Designing a Minibinder for the UPF0145 Protein BLi01945/BL05168

The surface our binder covers runs from a helical region and its neighboring loop across to exposed beta strands. It belongs to the UPF0145 protein BLi01945/BL05168 from Bacillota, and the binder is an 85-residue miniprotein.

Target sequence: MIIVTTDTIANQNIVEVKGLVTSSIVQSRNIGKDILSGLKSVIGGELKNYTQMLEDSKKAVRERLVNQAEELGANAIVGLRFELSAGQGTSELIGYGTAVVIG

Starting binder: SEEKAKEIARRGRENRPEIRKPFRKVKAYAIKEFGEDVADFFNFLEDFDISGLVEKKDGKWYLYVPGIDVYVVYDEETDEVSIEN

Predicted starting complex, target first:
């Protein structure tokens, strides 16, 4: 599966559009509440842990997008994007792209 | 392909280019206050559309950091950064 953030793939033609692929992971509750009263090293450590969680979530979302694209009969994903948003004590990592056949 | 790469970078900058300066100020402040280890978090965020974490109100840019539940605030008028819970 070829995956790109561009709308096209160099030296390849899109011969069919199979559809949108999308997936997300939601994290609830942040364990670092009231962290500002703590040591600076604790704040840095909590951000490092959160970054690792986001990296793992990004990998999981990517795998889900690949599986969706394969189920649609695609051999590539173009326009891959990731968004990170938050609201009401949660955060959400969203991935999406367009599943296509290149030939 | 070099033309395609330049186009992608240009499109990424155009989503919300007004966030670029506030983000840079917030990143510099966080590294200074909490050390270089936090740089990885802000570098990771550069690959995302973070419009859902950013709000502008009364001349201030609020960046929400979900992992530690704080707002990092850039004040356009004073050019200063602070942290709020």
């Amino acid at each position: 599966m070829i995956i790109v953030t561009t709308d096209t793939i160099a030296n390849q033609n899109i011969v069919e559009v199979k559809g949108l692929v999308t997936s997300s992971i939601v994290q609830s509750r942040n364990i670092g509440k009231d962290i500002l009263s703590g040591l600076k090293s604790v704040i840095g450590g909590e951000l490092k842990n959160y970054t690792q969680m986001l990296e793992d979530s990004k990998k999981a979302v990517r795998e889900r997008l690949v599986n969706q694209a394969e189920e649609l009969g695609a051999n590539a994903i173009v326009g891959l994007r990731f968004e990170l948003s938050a609201g009401q004590g949660t955060s959400e990592l969203i991935g999406y792209g367009t599943a296509v056949v290149i030939g | 392909s070099e033309e395609k790469a330049k186009e992608i970078a240009r499109r990424g900058r155009e989503n919300r280019p007004e966030i670029r300066k506030p983000f840079r100020k917030v990143k510099a402040y966080a590294i200074k206050e909490f050390g270089e280890d936090v740089a990885d978090f802000f570098n990771f965020l550069e690959d995302f559309d973070i419009s859902g974490l950013v709000e502008k109100k009364d001349g201030k840019w609020y960046l929400y950091v979900p992992g530690i539940d704080v707002y990092v605030v850039y004040d356009e008028e004073t050019d200063e950064v602070s942290i709020e819970n």

Every structure and outcome here is a computational prediction about the interface, not a measurement. Each step makes substitutions in the template, the best binder so far, and is compared with it.

Problem. What does F48D+G52A+L53Y+G67D do to the starting binder?

Solution. It ranks far lower, with no reliable placement on the target, and is discarded. In the template, binder loop residues Phe48 and Leu53 cover the target's strand from Phe82 to Ala86. Burying a charged aspartate there is probably costly, though the other substitutions could share the blame.

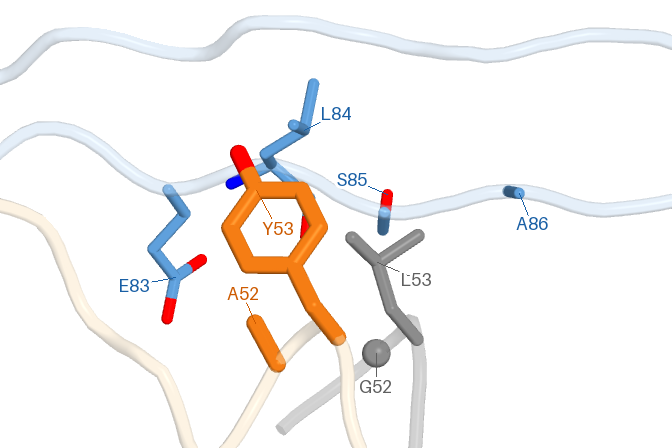
L53Y and G52A, laid onto the earlier design's pose beside target Glu83 to Ala86, with old side chains gray, new ones orange and target residues blue. These views use one predicted model apiece and draw its polar contacts as dashes; the text follows the consensus of the predictions, so the two can differ.

Problem. How does V38Q+F41M, in the binder's second helix, fare?

Solution. It underperforms badly in silico and is dropped. Binder Val38 and Phe41 both rest on target Leu47, and Phe41 also meets Tyr50. A polar glutamine and a flexible methionine may suit this hydrophobic patch poorly, but the variant's position is too uncertain to tell.

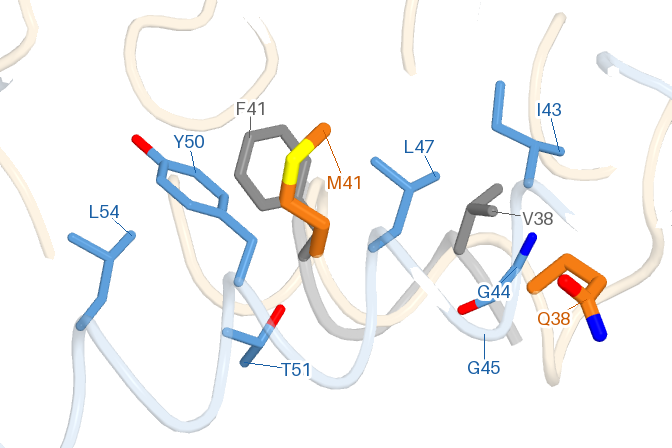
F41M and V38Q with target Ile43, Leu47, Tyr50 and Leu54.

Problem. What follows from I68Y+I83V?

Solution. The pair ranks lower, so the template stays. Binder Ile68 sits in a loop against target Ile35, Glu46 and Leu47, while binder Ile83 touches target Leu36 from a strand. Tyrosine may be too bulky or valine too short; no dependable model of the complex emerges.

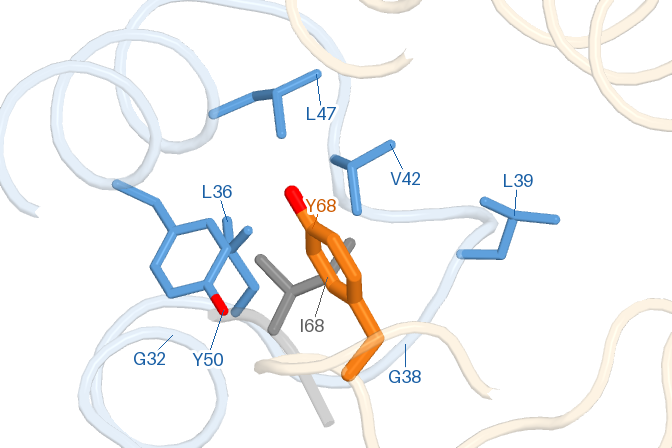
I68Y with target Leu36, Leu47 and Tyr50.

Problem. What about F44A+L45F+D47E+I83L?

Solution. This set is predicted to destabilize the complex and is left behind. Binder Phe44 spans target Thr51, Leu54, Glu55 and Lys58, a stretch of helix that alanine could hardly cover. Binder positions 45 and 47 only graze the target, and position 83 meets Leu36. The variant cannot be docked with confidence, so the cause remains open.

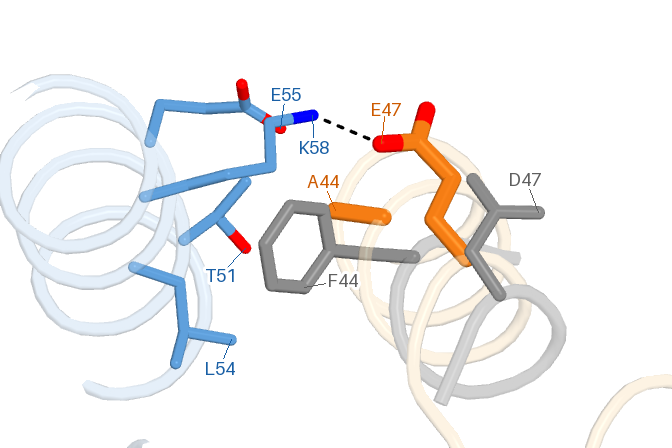
F44A and D47E with target Thr51, Leu54, Glu55 and Lys58.

Problem. Where does A5V+I68L rank?

Solution. It ranks higher and becomes the template. In the binder's first helix, Val5 reaches target Thr22 and Ile94, where alanine had no consistent contact, and binder Ala9 settles against target Leu20 and Tyr96. Binder Leu68 keeps target Leu47, meets Ile31 and forms a backbone hydrogen bond with Lys33. The wider footprint plausibly outweighs a lost salt bridge to target Lys40.

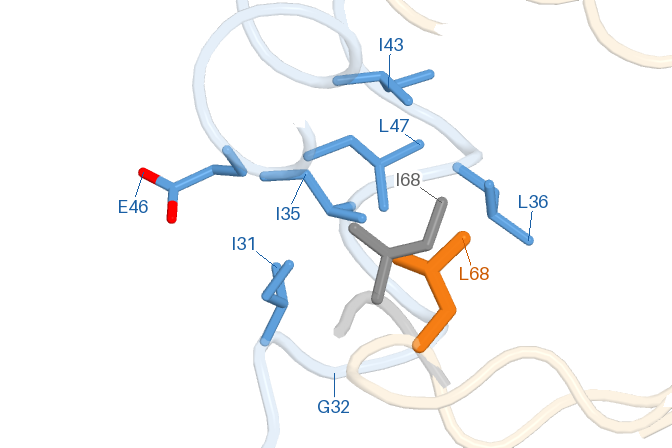
I68L with target Ile31, Ile35 and Leu47.

Problem. What is the effect of G12S+F44V+D49E+G67P?

Solution. The combination outperforms the template in silico and replaces it. Binder Ser12 gains a hydrogen bond to target Glu83. Binder Glu49, longer than aspartate, forms a salt bridge with target Arg81 while keeping its backbone bonds to Phe82 and Leu84. Binder Pro67 retains backbone bonds to target Ile31 and Gly32 and adds contact with Leu47 and Tyr50. Binder Val44 loses target Leu54, so it may simply be carried along by the others.

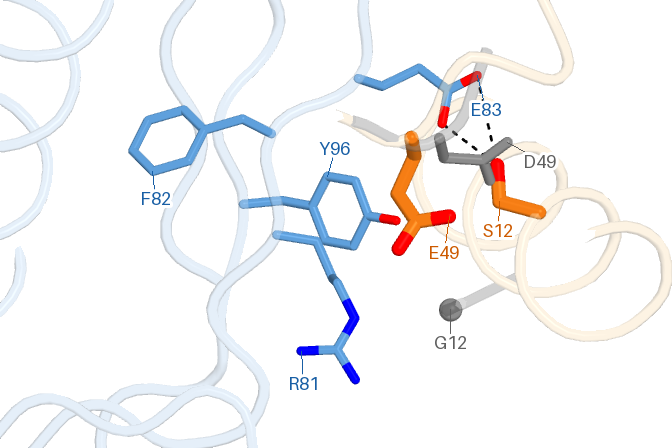
D49E and G12S with target Arg81, Phe82, Glu83 and Tyr96.

Problem. How does D40K+D69N+V70L compare?

Solution. It ranks about level, and the template is kept. Binder Lys40 leans on target Thr51, which aspartate only brushed. In the binder's third strand, Asn69 loses already faint contacts, and Leu70 gives up valine's hold on target Lys33 and Leu36. Small gains and losses may cancel.

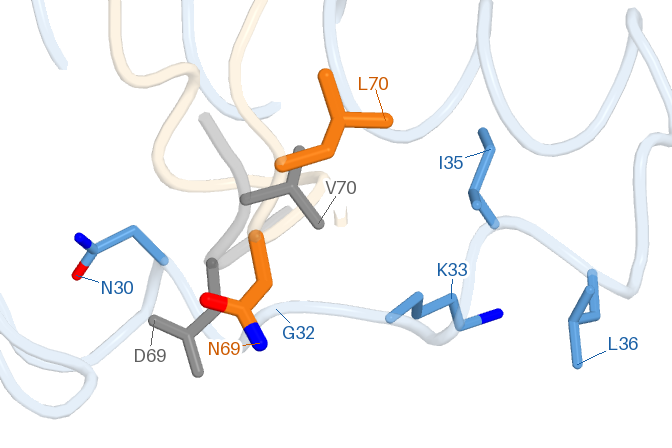
D69N and V70L with target Asn30, Lys33, Ile35 and Leu36.

Problem. What happens with K6L+N15T+D37G+D40K?

Solution. These substitutions are predicted to stabilize the complex, and all carry forward. Binder Lys40 again meets target Thr51, Leu6 just reaches target Leu20, Gly37 stays marginal and Thr15 makes no lasting contact. Such modest changes explain little, and D40K also appeared in the neutral step. The gain may arise elsewhere, as binder Lys4 pairs with target Glu92 and binder Ser51 hydrogen-bonds to target Glu83.

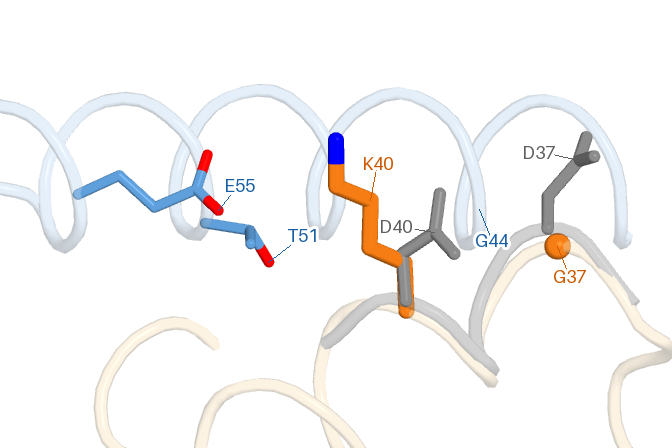
D40K and D37G with target Gly44, Thr51 and Glu55.

Problem. What should we expect from R16E+P66M+P67Q+V70Q?

Solution. It ranks much lower and is set aside. Binder Met66 finds new contacts, including target Arg29, but Gln67 loses proline's backbone bonds to target Ile31 and Gly32, and Gln70 leaves target Lys33 and Leu36. Removing the prolines may loosen the loop. Binder Glu16 merely trades one like-charge neighbor, target Arg81, for another, Glu83.

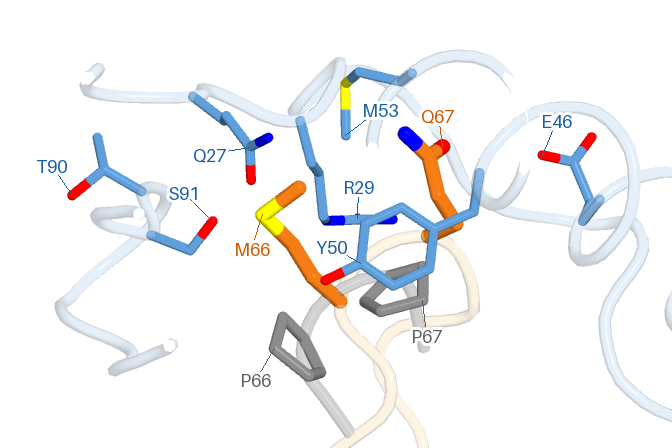
P67Q and P66M with target Arg29, Tyr50 and Ser91.

Problem. And K21E+V44F+F48I?

Solution. This variant ranks higher, giving us a new template. Restored binder Phe44 covers target Leu54 and Lys58 as well as Thr51 and Glu55. Binder Ile48 sits on target Phe82 and Leu84, giving up the old ring's contacts with Leu54, Lys58 and Leu93. The two positions may be dividing this surface more comfortably. Binder Glu21 stays clear of the target.

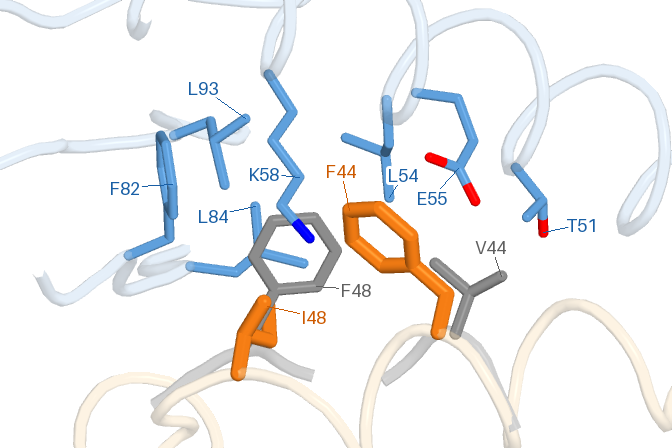
F48I and V44F with target Leu54, Lys58, Phe82 and Leu84.

Problem. What comes of K32L+F41A+D69E?

Solution. The prediction is a strongly destabilized complex, so the template stands. Binder Ala41 scarcely reaches target Leu47 and loses Tyr50, probably leaving a gap where the ring lay. Binder Glu69 gains a hydrogen bond to target Asn30, apparently too little to compensate, and Leu32 remains peripheral.

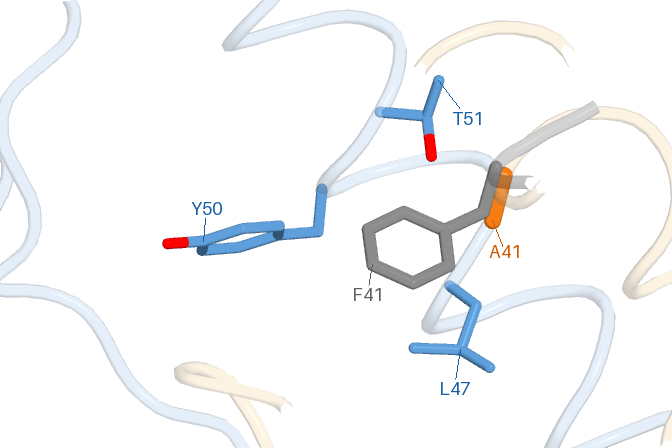
F41A with target Leu47, Tyr50 and Thr51.

Problem. How does L6K+I48L+E49D+P67G perform?

Solution. It underperforms by a wide margin in silico and is not kept. Binder Lys6 loses target Leu20, Asp49 loses the salt bridge to target Arg81, and Gly67 loses the backbone bonds to target Ile31 and Gly32. Binder Leu48 exchanges target Leu84 for Leu93. With earlier gains undone together, no single loss can be blamed.

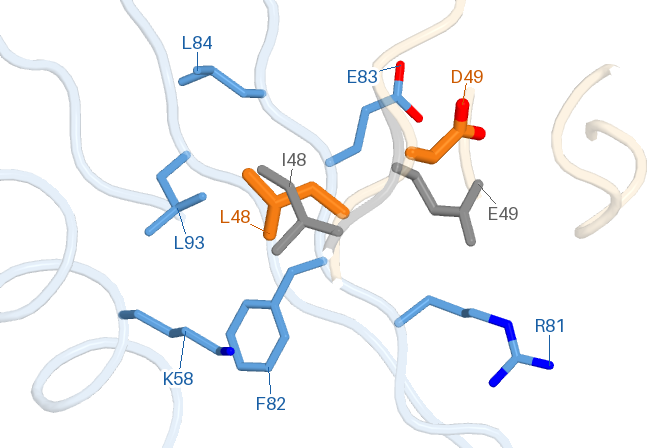
E49D and I48L with target Arg81, Phe82, Leu84 and Leu93.

Problem. What does V5T+K32R+L53M+I83M bring?

Solution. It ranks far below the template and is abandoned. Binder Thr5 touches target Ile94 instead of Leu20, Thr22 and Tyr96, and binder Arg11 loses its salt bridge to target Glu83, suggesting that the first helix shifts. Binder Met53 keeps leucine's partners, while Arg32 and Met83 gain contact with target Lys40 and Leu36, respectively. The contacts only partly explain so large a drop.

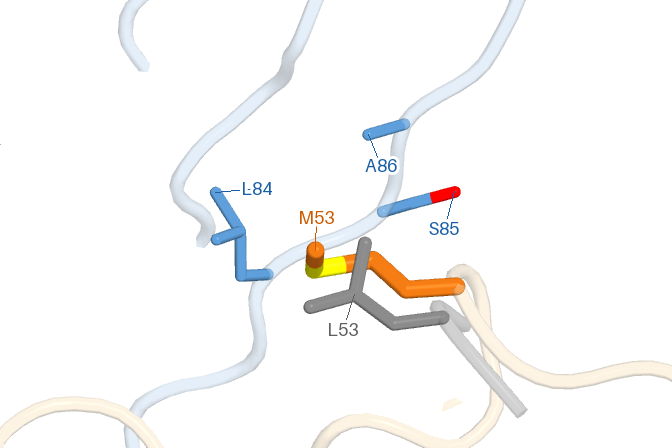
L53M with target Leu84, Ser85 and Ala86.

Problem. Where does G37S+F44L land?

Solution. It lands lower in the ranking, leaving the template unchanged. Binder Leu44 keeps target Thr51, Leu54 and Glu55 but misses Lys58, while binder Ser37 only skims the surface. Phenylalanine's reach may matter here, although valine was tolerated when position 48 still carried a ring.

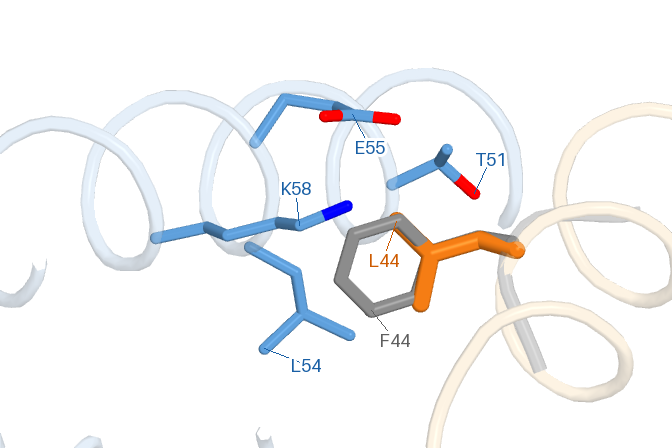
F44L with target Thr51, Leu54, Glu55 and Lys58.

Problem. What is the outcome of K4H+R11Y+F41V?

Solution. It is predicted to destabilize the complex severely, and we keep the template. Binder His4 and Tyr11 forfeit salt bridges to target Glu92 and Glu83, acidic residues that suit lysine and arginine. Binder Val41 holds target Leu47 but not Tyr50. Both charge pairing and packing probably suffer.

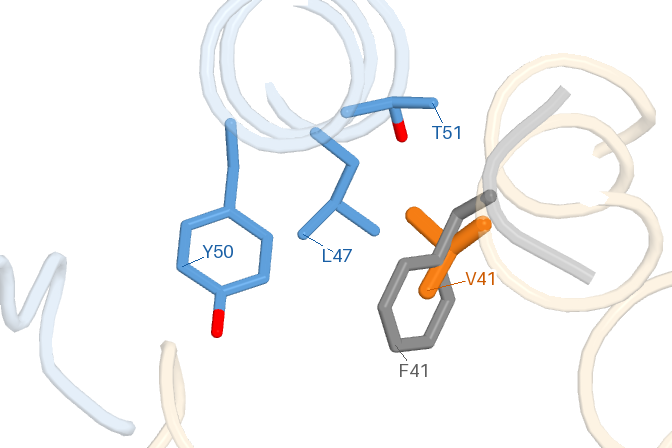
F41V with target Leu47, Tyr50 and Thr51.

Problem. How does L6I+K40R+F41I+L53E turn out?

Solution. It ranks far lower, yields no trustworthy binding arrangement and is dropped. Binder Glu53 would put a charge where leucine covers target Leu84 to Ala86, and Ile41 removes the ring against target Leu47 and Tyr50. These seem likelier causes than the conservative changes near target Leu20 and Lys48, though none is tested alone.

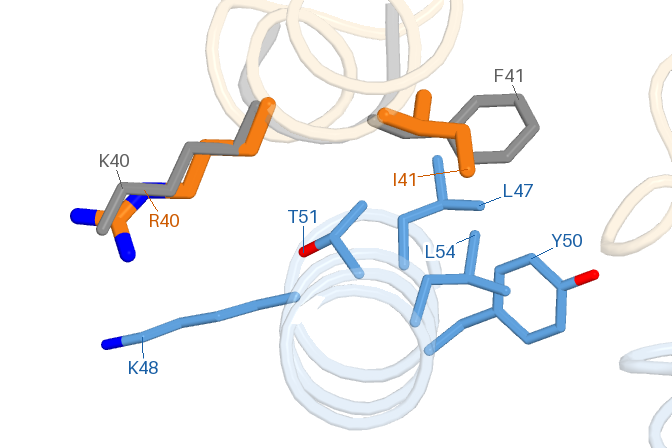
F41I and K40R with target Leu47, Lys48 and Tyr50.

The best design overall is the template produced by K21E+V44F+F48I. It ranks far higher than the start, and its interface is predicted with confidence.

Final binder: SEEKVLEIARRSRETRPEIREPFRKVKAYAIKEFGEGVAKFFNFLEDIEISGLVEKKDGKWYLYVPPLDVYVVYDEETDEVSIEN

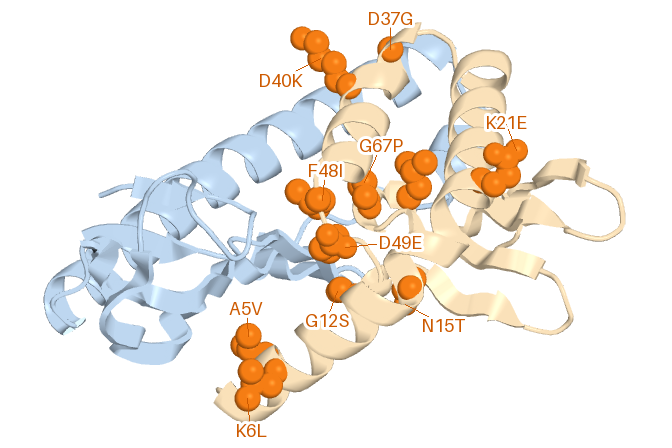
The final complex, with the target pale blue, the binder pale orange and side chains that differ from the start as orange spheres.

What does this target want? Since substitutions always came in groups, the lessons are inferences. On the target's helix, the predictions favor binder Phe41 against Leu47 and Tyr50, with hydrophobic Val38 beside it, and binder Phe44 reaching from Thr51 to Lys58. Along the target's strand from Arg81 to Ala86, they favor aliphatic Ile48 and Leu53, with Glu49 supplying backbone bonds and a salt bridge.

Around this core, they favor binder Pro67 and Leu68 bonding to the backbone of target Ile31 to Lys33, and nonpolar Val5 and Leu6 near target Leu20. Target Glu92 and Glu83 suit the binder's basic Lys4 and Arg11, with Ser12 adding a hydrogen bond.

The predictions argue against acidic residues at binder positions 48 and 53 and against giving up those salt bridges or Pro67. Most consistently, every variant that replaces Phe41 or Leu53 ranks far lower.